# Substitutions in an antibody Fv against a Herpetosiphon putative restriction endonuclease domain

The surface covered by this antibody Fv was a patch of helices, strands and loops on a putative restriction endonuclease domain-containing protein from Herpetosiphon. Arginines and a glutamate lay there among aliphatic and aromatic side chains.

Target sequence: MPTQRLIDLEHFLQADFQHAELVQGVVQPVSPVQLQHSLIVTKLLVSLSLWNQTQTQPGLVGTELGFILGPNTLRAADVFFINSNQLGQQQSGDRYWQGAPSLAVEVISPNERAIDVEEKINDYLAANLQLMWIIYPRLGSVHQIEPTQPRRILGLNDCLEHARILPQFVVPIRELLS

Starting Fv: VH: QVQLQESGPGLVAPSQSLSITCTVSGFSLTSYEVNWVRQPPGKGLEWLGMIETDGTTSYNSALKSRLSISKDNSKSQVFLKMNSLHTDDTARYYCARLTDIGFDYWGQGTTLTVSS VL: DIVLTQSPASLSASVGETVTITCRASGNIVHWLAWYQQKQGKSPQLLVYYTSNLADGVPSRFSGSGSGTQYSLKINSLQPEDFGSYYCQHIYDEFLTFGGGTKLEIK

Predicted complex (target, then binder):
Amino acid sequence: MPTQRLIDLEHFLQADFQHAELVQGVVQPVSPVQLQHSLIVTKLLVSLSLWNQTQTQPGLVGTELGFILGPNTLRAADVFFINSNQLGQQQSGDRYWQGAPSLAVEVISPNERAIDVEEKINDYLAANLQLMWIIYPRLGSVHQIEPTQPRRILGLNDCLEHARILPQFVVPIRELLS
Amino acid sequence: QVQLQESGPGLVAPSQSLSITCTVSGFSLTSYEVNWVRQPPGKGLEWLGMIETDGTTSYNSALKSRLSISKDNSKSQVFLKMNSLHTDDTARYYCARLTDIGFDYWGQGTTLTVSS
Amino acid sequence: DIVLTQSPASLSASVGETVTITCRASGNIVHWLAWYQQKQGKSPQLLVYYTSNLADGVPSRFSGSGSGTQYSLKINSLQPEDFGSYYCQHIYDEFLTFGGGTKLEIK
Repeated sequence: MPTQRLIDLEHFLQADFQHAELVQGVVQPVSPVQLQHSLIVTKLLVSLSLWNQTQTQPGLVGTELGFILGPNTLRAADVFFINSNQLGQQQSGDRYWQGAPSLAVEVISPNERAIDVEEKINDYLAANLQLMWIIYPRLGSVHQIEPTQPRRILGLNDCLEHARILPQFVVPIRELLS
Repeated sequence: QVQLQESGPGLVAPSQSLSITCTVSGFSLTSYEVNWVRQPPGKGLEWLGMIETDGTTSYNSALKSRLSISKDNSKSQVFLKMNSLHTDDTARYYCARLTDIGFDYWGQGTTLTVSS
Repeated sequence: DIVLTQSPASLSASVGETVTITCRASGNIVHWLAWYQQKQGKSPQLLVYYTSNLADGVPSRFSGSGSGTQYSLKINSLQPEDFGSYYCQHIYDEFLTFGGGTKLEIK
């Protein structure tokens, strides 16, 4: 169960919690992931990294970086992309990234409840995230979330792509989840 | 293929305890959550509770004080215990598998009658 | 716990008619609503998930819709095999409650 004690962001950062998030002042540990989750993250991370190297101005692609999304909220993404135009915005001395990335990806594991996932989506959107992919491996689907667009439900016959945020990036969902 | 099967005592006296076993096959209890649902004769479905892959449990708030759900992963069994039975607990009891879309597989159910 | 209020509790319709069943949630469930069909003497079966997605093998005459706290199931061109009871359920939080059910009788 998550702790009921509230701490602020400064105390969370000073305490150096490993594999944890801060959600409106509550420390929430992150459990170890299963094999399928790890393989999906790896495939997407590799595909995004290779694509990023082909860009005129490459950004940052990675995993497990903490994002400060509000005064008492820090979230980590399974995979992220930070566009090169965001690189000059990082505060000096910060251990984690201030604000949302350009893309955040979450791969859903067993035991995750929809309410927790939806709260995480809302945290990112409140911090002006532009693109989010929620991957449901057991369903073979991906929810694509954008601030001003209806949520799209993508299936095994679709691709992960976004012309504005990830120009020329394409990954077939069937291959990603296989 | 995925299967769930409930087995229980059939008939129990009021104030006694119920114990029902759900035996699953075709999937692992470490990968999927299992839920208990009951249906009184001629009435609707009532969710009783859930046991998650890590053993965390959640219960219907109205029945929480009388319910206990546990499992044995190695035997592929989930257990429902209900104390202090009333005649109103007479129902068909189901177990069902939870996925991200809902309860995709259900057992056939077992009938419990609570009667003197 | 989020309470689901389903209506009507029962209805009768003829083959070929279109019927609509509604499900109102006491709080926002963000499309995380499923519908089940239960034929007499049988276990329930998943019919619709995430508001509008049909489970495998479910005929296209079934459709689900809604958002927030208001959801519905529509059955176009009712067939004899559609007789039975229908239940909504949310899977939004850890309390996976059902609506009260709708008994559909075919004339």

All structures and outcomes described here were computed, and each verdict reflects the quality of a modelled interface that no experiment has tested. Binder residues carry the prefix VH or VL, and residues without a prefix belong to the target. Numbering is sequential along each chain and follows no antibody scheme.

In the starting model, VH S31, VH Y32, VH E33 and VH D100 gathered around the target's helical R138, while VH I101 rested against neighbouring L139. VL W32 and VL Y92 met the helix bearing A114, I115 and E118, and VL Y50 reached the strand residues H143 and I153. Each mutant was made from, and compared with, the best design so far, called the template.

## VL D93E

The substitution VL D93E, in CDR-L3, was predicted to destabilize the complex. Both aspartate and the longer glutamate lay against I115, so the local contact did not explain the result. Elsewhere, VH E33 lost its salt bridge to R113 and VL Y92 lost its backbone hydrogen bond to A114, suggesting that the extra methylene disturbed the wider fit. The starting design remained the template.

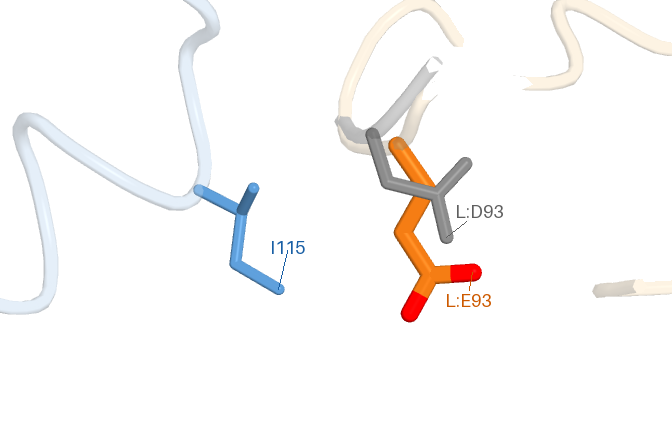
VL D93E beside target I115, with the old side chain in gray, the new one in orange and the target in blue. Throughout, dashed lines are the polar contacts of just the one model drawn; a bond that most other predictions lack is treated as absent in the text.

## VL Y50I

In CDR-L2, VL Y50I had a strongly negative predicted effect. The tyrosine had lain against H143 and I153 and hydrogen-bonded to the loop residue R151. With isoleucine, the Fv could not be placed reliably on the target, so no new contacts could be read. Hydrophobicity alone was apparently no replacement for a long, flat ring tipped with a hydroxyl.

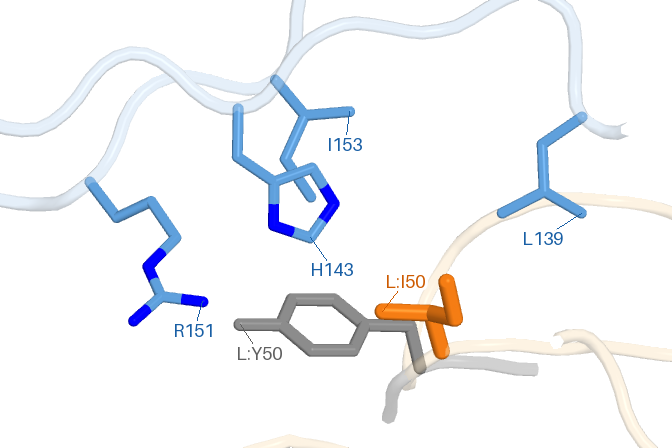
VL Y50I with target L139, H143, R151 and I153.

## VL Y50H

VL Y50H was predicted to destabilize the complex severely. Histidine kept an aromatic ring, but the model gave no trustworthy binding arrangement. A smaller, more polar ring probably could not cover H143 and I153 while also reaching R151, as tyrosine had.

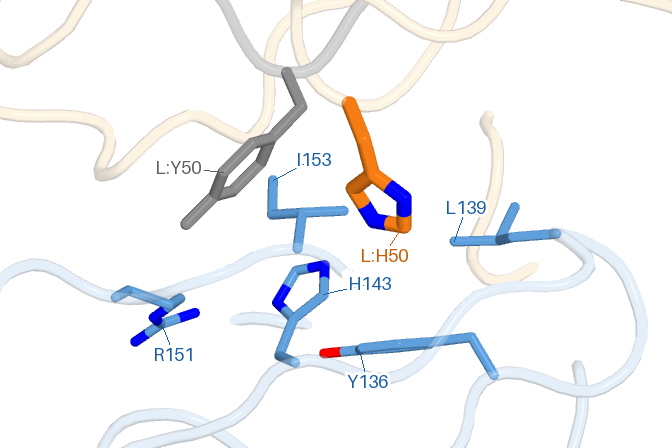
VL Y50H among target Y136, L139, H143, R151 and I153.

## VL Y50A

The predicted effect of VL Y50A was large and negative. The remaining methyl group held none of the tyrosine's contacts, and the Fv shifted on the target. VH E33 gained contact with N111 and VH D100 gained a backbone hydrogen bond to P110, but their respective salt bridges to R113 and R138 disappeared, as did the bond from VL Y92 to A114. The shift also brought VH R97 near the like charge of R138. The tyrosine thus seemed to help position both chains, and it was retained.

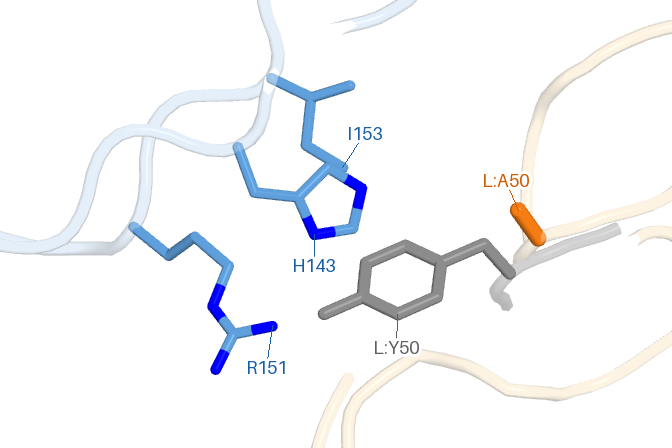
VL Y50A facing target H143, R151 and I153.

## VH D100E

The substitution VH D100E, in CDR-H3, was predicted to stabilize the complex. Aspartate had touched Y136 and L139 and formed a salt bridge with R138. Glutamate preserved these interactions and also packed against R138. Its extra methylene plausibly let it lie along the arginine while keeping the charges paired. This mutant became the template.

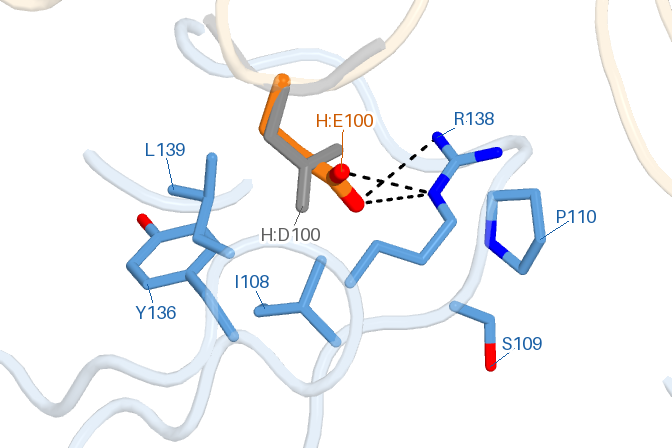
VH D100E with nearby target residues, including Y136, R138 and L139.

## VL Y92F

Removing a hydroxyl from CDR-L3 with VL Y92F left predicted stability essentially unchanged. Phenylalanine covered A114, I115 and E118 as tyrosine had, and it kept the backbone hydrogen bond to I115, although the one to A114 was absent. The hydroxyl appeared to add little to packing on this helix. The template kept its tyrosine.

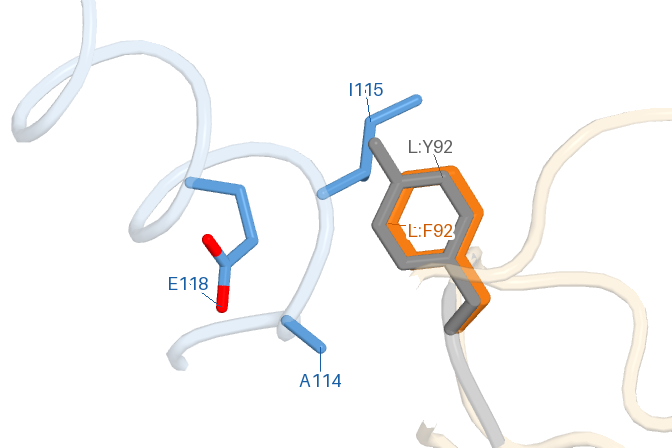
VL Y92F against target A114, I115 and E118.

## VH E33Q

The predicted effect of VH E33Q, in CDR-H1, was neutral. In the current template the glutamate formed a salt bridge with R138, whereas glutamine hydrogen-bonded to the backbone of P110. An amide can donate a hydrogen bond where a carboxylate cannot, and the new bond may have offset the lost charge pair. The substitution was not carried forward.

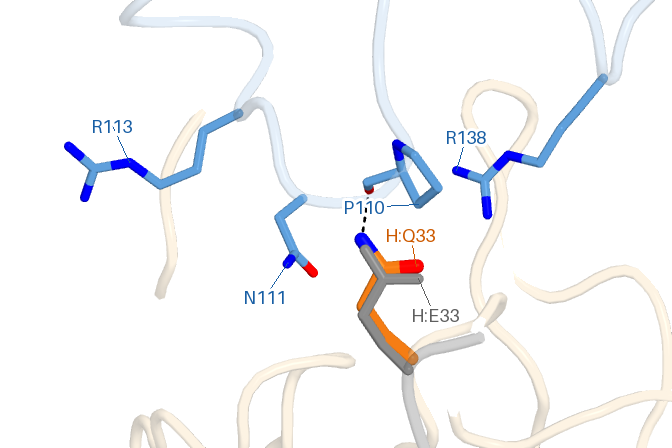
VH E33Q near target P110, N111, R113 and R138.

## VH D54N

VH D54N, in CDR-H2, was predicted neither to stabilize nor to destabilize the complex appreciably. Aspartate had only grazed N111, and asparagine made no persistent contact. A charge so peripheral probably contributed little, and the template stayed as it was.

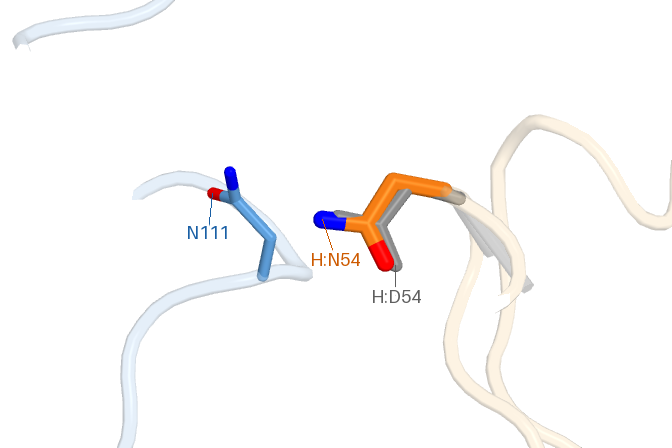
VH D54N and target N111.

## VH E100V

Placing valine in CDR-H3 with VH E100V had a strongly negative predicted effect. The substitution removed the carboxylate that paired with R138 and shortened the side chain that lay against Y136, R138 and L139. No dependable model of the complex emerged, so the importance of charge and reach could only be inferred from the template.

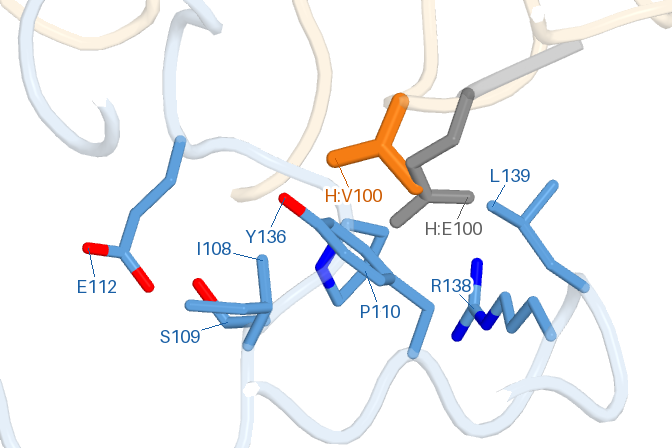
VH E100V with target residues including P110, Y136, R138 and L139.

## VH E100I

VH E100I was predicted to destabilize the complex greatly, and the placement of the Fv was again uncertain. Isoleucine offered more hydrocarbon than valine but likewise could not form a salt bridge. Both residues also branch at the beta carbon, so these mutants did not separate loss of charge from an awkward shape. Glutamate was retained.

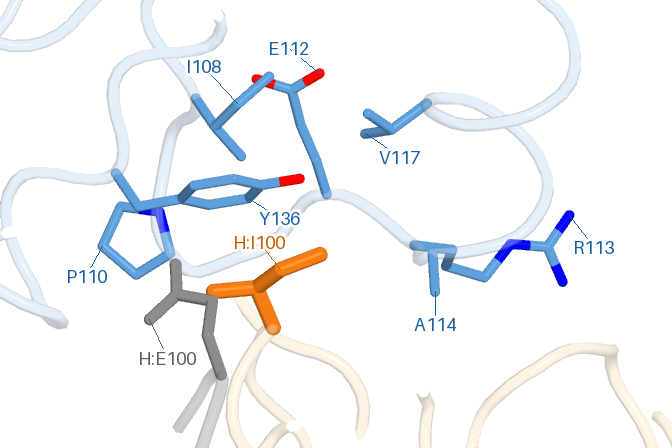
VH E100I with target residues including I108, P110, R113 and Y136.

## VL E94Y

VL E94Y, in CDR-L3, made no appreciable difference to predicted stability. Glutamate had only brushed R113, whereas tyrosine lay against it and hydrogen-bonded to D116. The contacts did not reveal why these additions brought no net gain, and the substitution was not adopted.

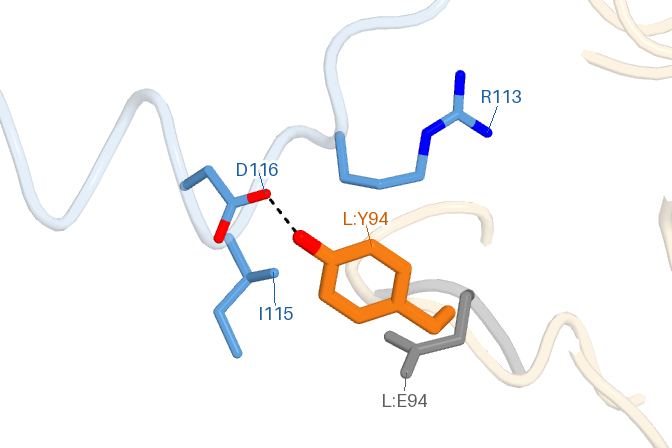
VL E94Y beside target R113, I115 and D116.

## VH Y32S

A large destabilization was predicted for VH Y32S, in CDR-H1. The tyrosine had packed against R138, and serine formed a hydrogen bond to that residue instead. An aromatic ring offers an arginine a broad surface, while a small hydroxyl must compete with water for it. That difference probably made the exchange a poor one, and the tyrosine stayed.

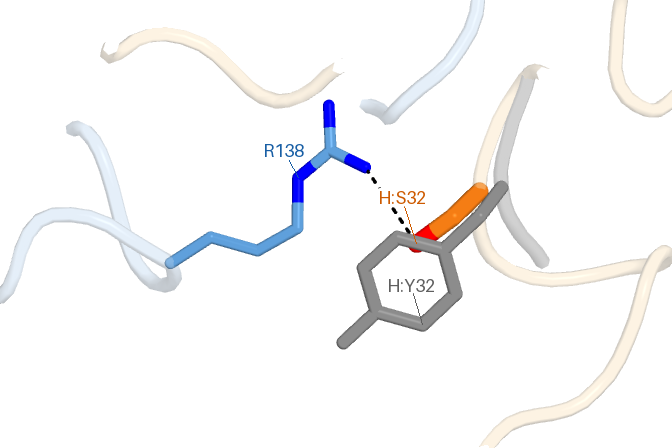
VH Y32S next to target R138.

## VH T99I

The predicted effect of VH T99I, in CDR-H3, was positive. Threonine had contacted only R138, but isoleucine reached both R138 and L139. The substitution kept the beta-branched shape and replaced a hydroxyl with an ethyl group, which likely suited the nonpolar leucine. This mutant, which also carried VH D100E, became the template.

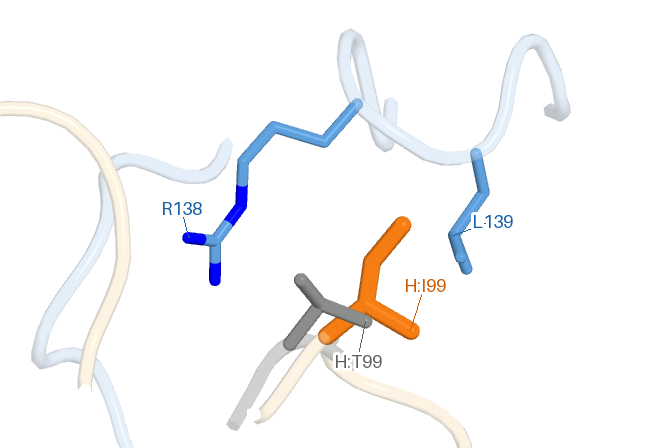
VH T99I against target R138 and L139.

## VL Y92R

VL Y92R was predicted to destabilize the complex. Arginine preserved the backbone hydrogen bonds to A114 and I115 and still packed against I115, but it no longer covered A114 or E118. Elsewhere, R113 gained a salt bridge with VL E94 and lost the one with VH E33, and VL D93 lost contact with I115. A flexible, charged chain seemed to fit this helix less well than a ring, even with the acidic E118 nearby. The template was unchanged.

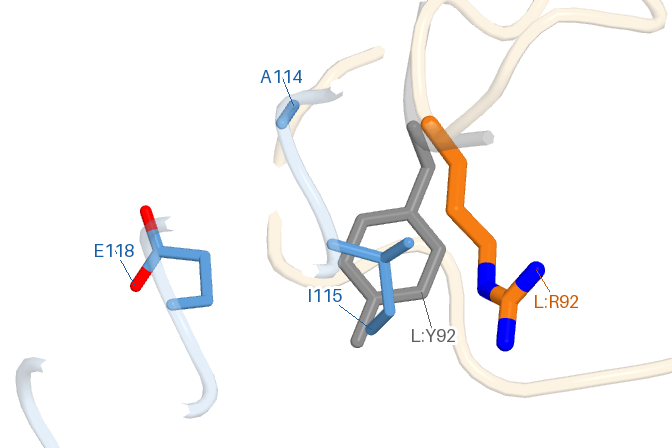
VL Y92R with target A114, I115 and E118.

## VL Y92F with VH T99I present

Made again on the template that now contained VH T99I, VL Y92F had a neutral predicted effect. Phenylalanine reproduced the backbone hydrogen bonds to A114 and I115 and the packing against A114, I115 and E118. Set beside the arginine mutant, this supported the inference that the ring mattered and its hydroxyl was dispensable. Tyrosine remained in the template.

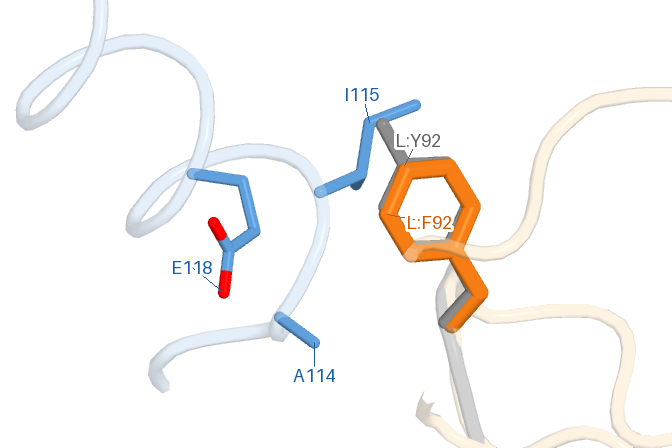
VL Y92F alongside target A114, I115 and E118.

## VL Y50N

For VL Y50N, the predicted effect was negative. Asparagine made only glancing contact with H143 and I153 and did not bond to R151. On the other chain, a backbone hydrogen bond from VH T30 to Q34 also vanished. The amide was presumably too short to stand in for tyrosine, and it was not kept.

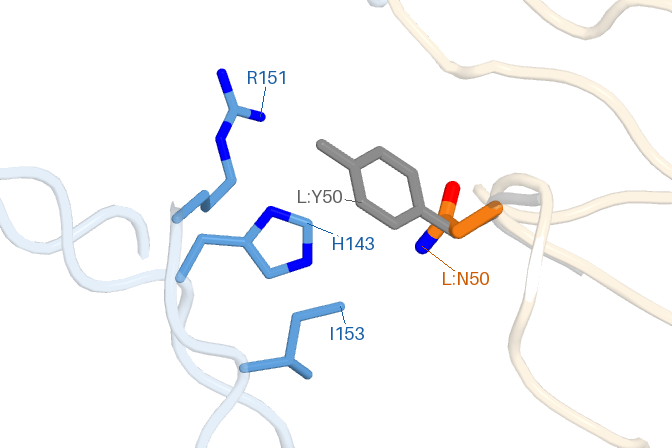
VL Y50N near target H143, R151 and I153.

## VL Y50E

VL Y50E was predicted to destabilize the complex. Although a carboxylate could in principle pair with R151, no such salt bridge appeared, and glutamate scarcely reached H143 and I153. As with the other replacements here, losing the tyrosine's combination of packing and hydrogen bonding was the likely cause. The template was retained.

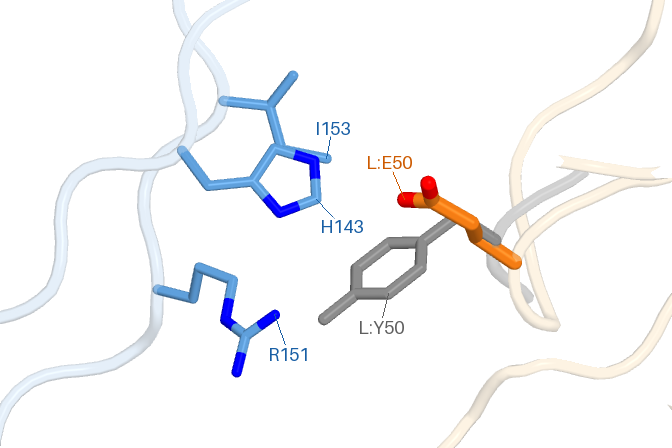
VL Y50E facing target H143, R151 and I153.

## The design carrying VH T99I and VH D100E

The best design overall differed from the start by two adjacent substitutions in CDR-H3, VH T99I and VH D100E. Each had a positive predicted effect when introduced, and together they were predicted to stabilize the complex greatly. The resulting interface was modelled with confidence.

Final Fv: VH: QVQLQESGPGLVAPSQSLSITCTVSGFSLTSYEVNWVRQPPGKGLEWLGMIETDGTTSYNSALKSRLSISKDNSKSQVFLKMNSLHTDDTARYYCARLIEIGFDYWGQGTTLTVSS VL: DIVLTQSPASLSASVGETVTITCRASGNIVHWLAWYQQKQGKSPQLLVYYTSNLADGVPSRFSGSGSGTQYSLKINSLQPEDFGSYYCQHIYDEFLTFGGGTKLEIK

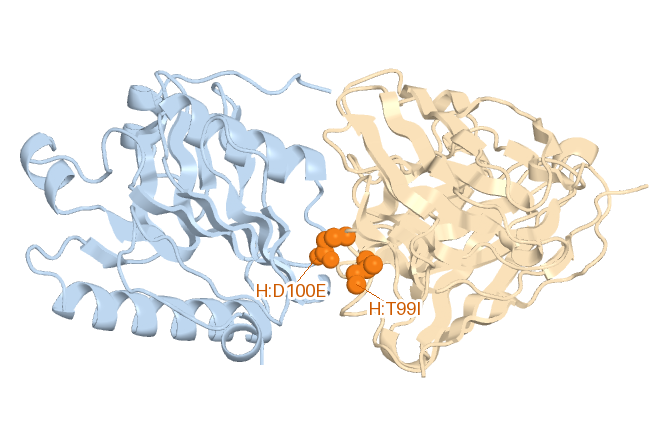
The whole final complex, with the target in pale blue, the binder in pale orange and the side chains that differ from the start as orange spheres.

## What the predictions favored on this target

The predictions favored a binder that enclosed R138 and L139 with both charge and packing. That meant an acid at VH 100, with glutamate preferred to aspartate, a nonpolar isoleucine in preference to threonine at VH 99, and an aromatic ring at VH 32. On the other chain, they favored tyrosine at VL 50 to span H143, I153 and R151, and either tyrosine or phenylalanine at VL 92 to cover A114, I115 and E118. VL W32 and VH I101 also lay in the modelled interface, as did VH T53 at N111, but their preferences were not tested.

The changes to avoid were beta-branched hydrophobic residues at VH 100, serine at VH 32, arginine at VL 92, a longer acid at VL 93 and every replacement tried at VL 50. Amides at VH 33 and VH 54 and tyrosine at VL 94 were tolerated without benefit. Predicted stability rose where a modestly larger side chain kept its existing interactions and added packing against R138 or L139.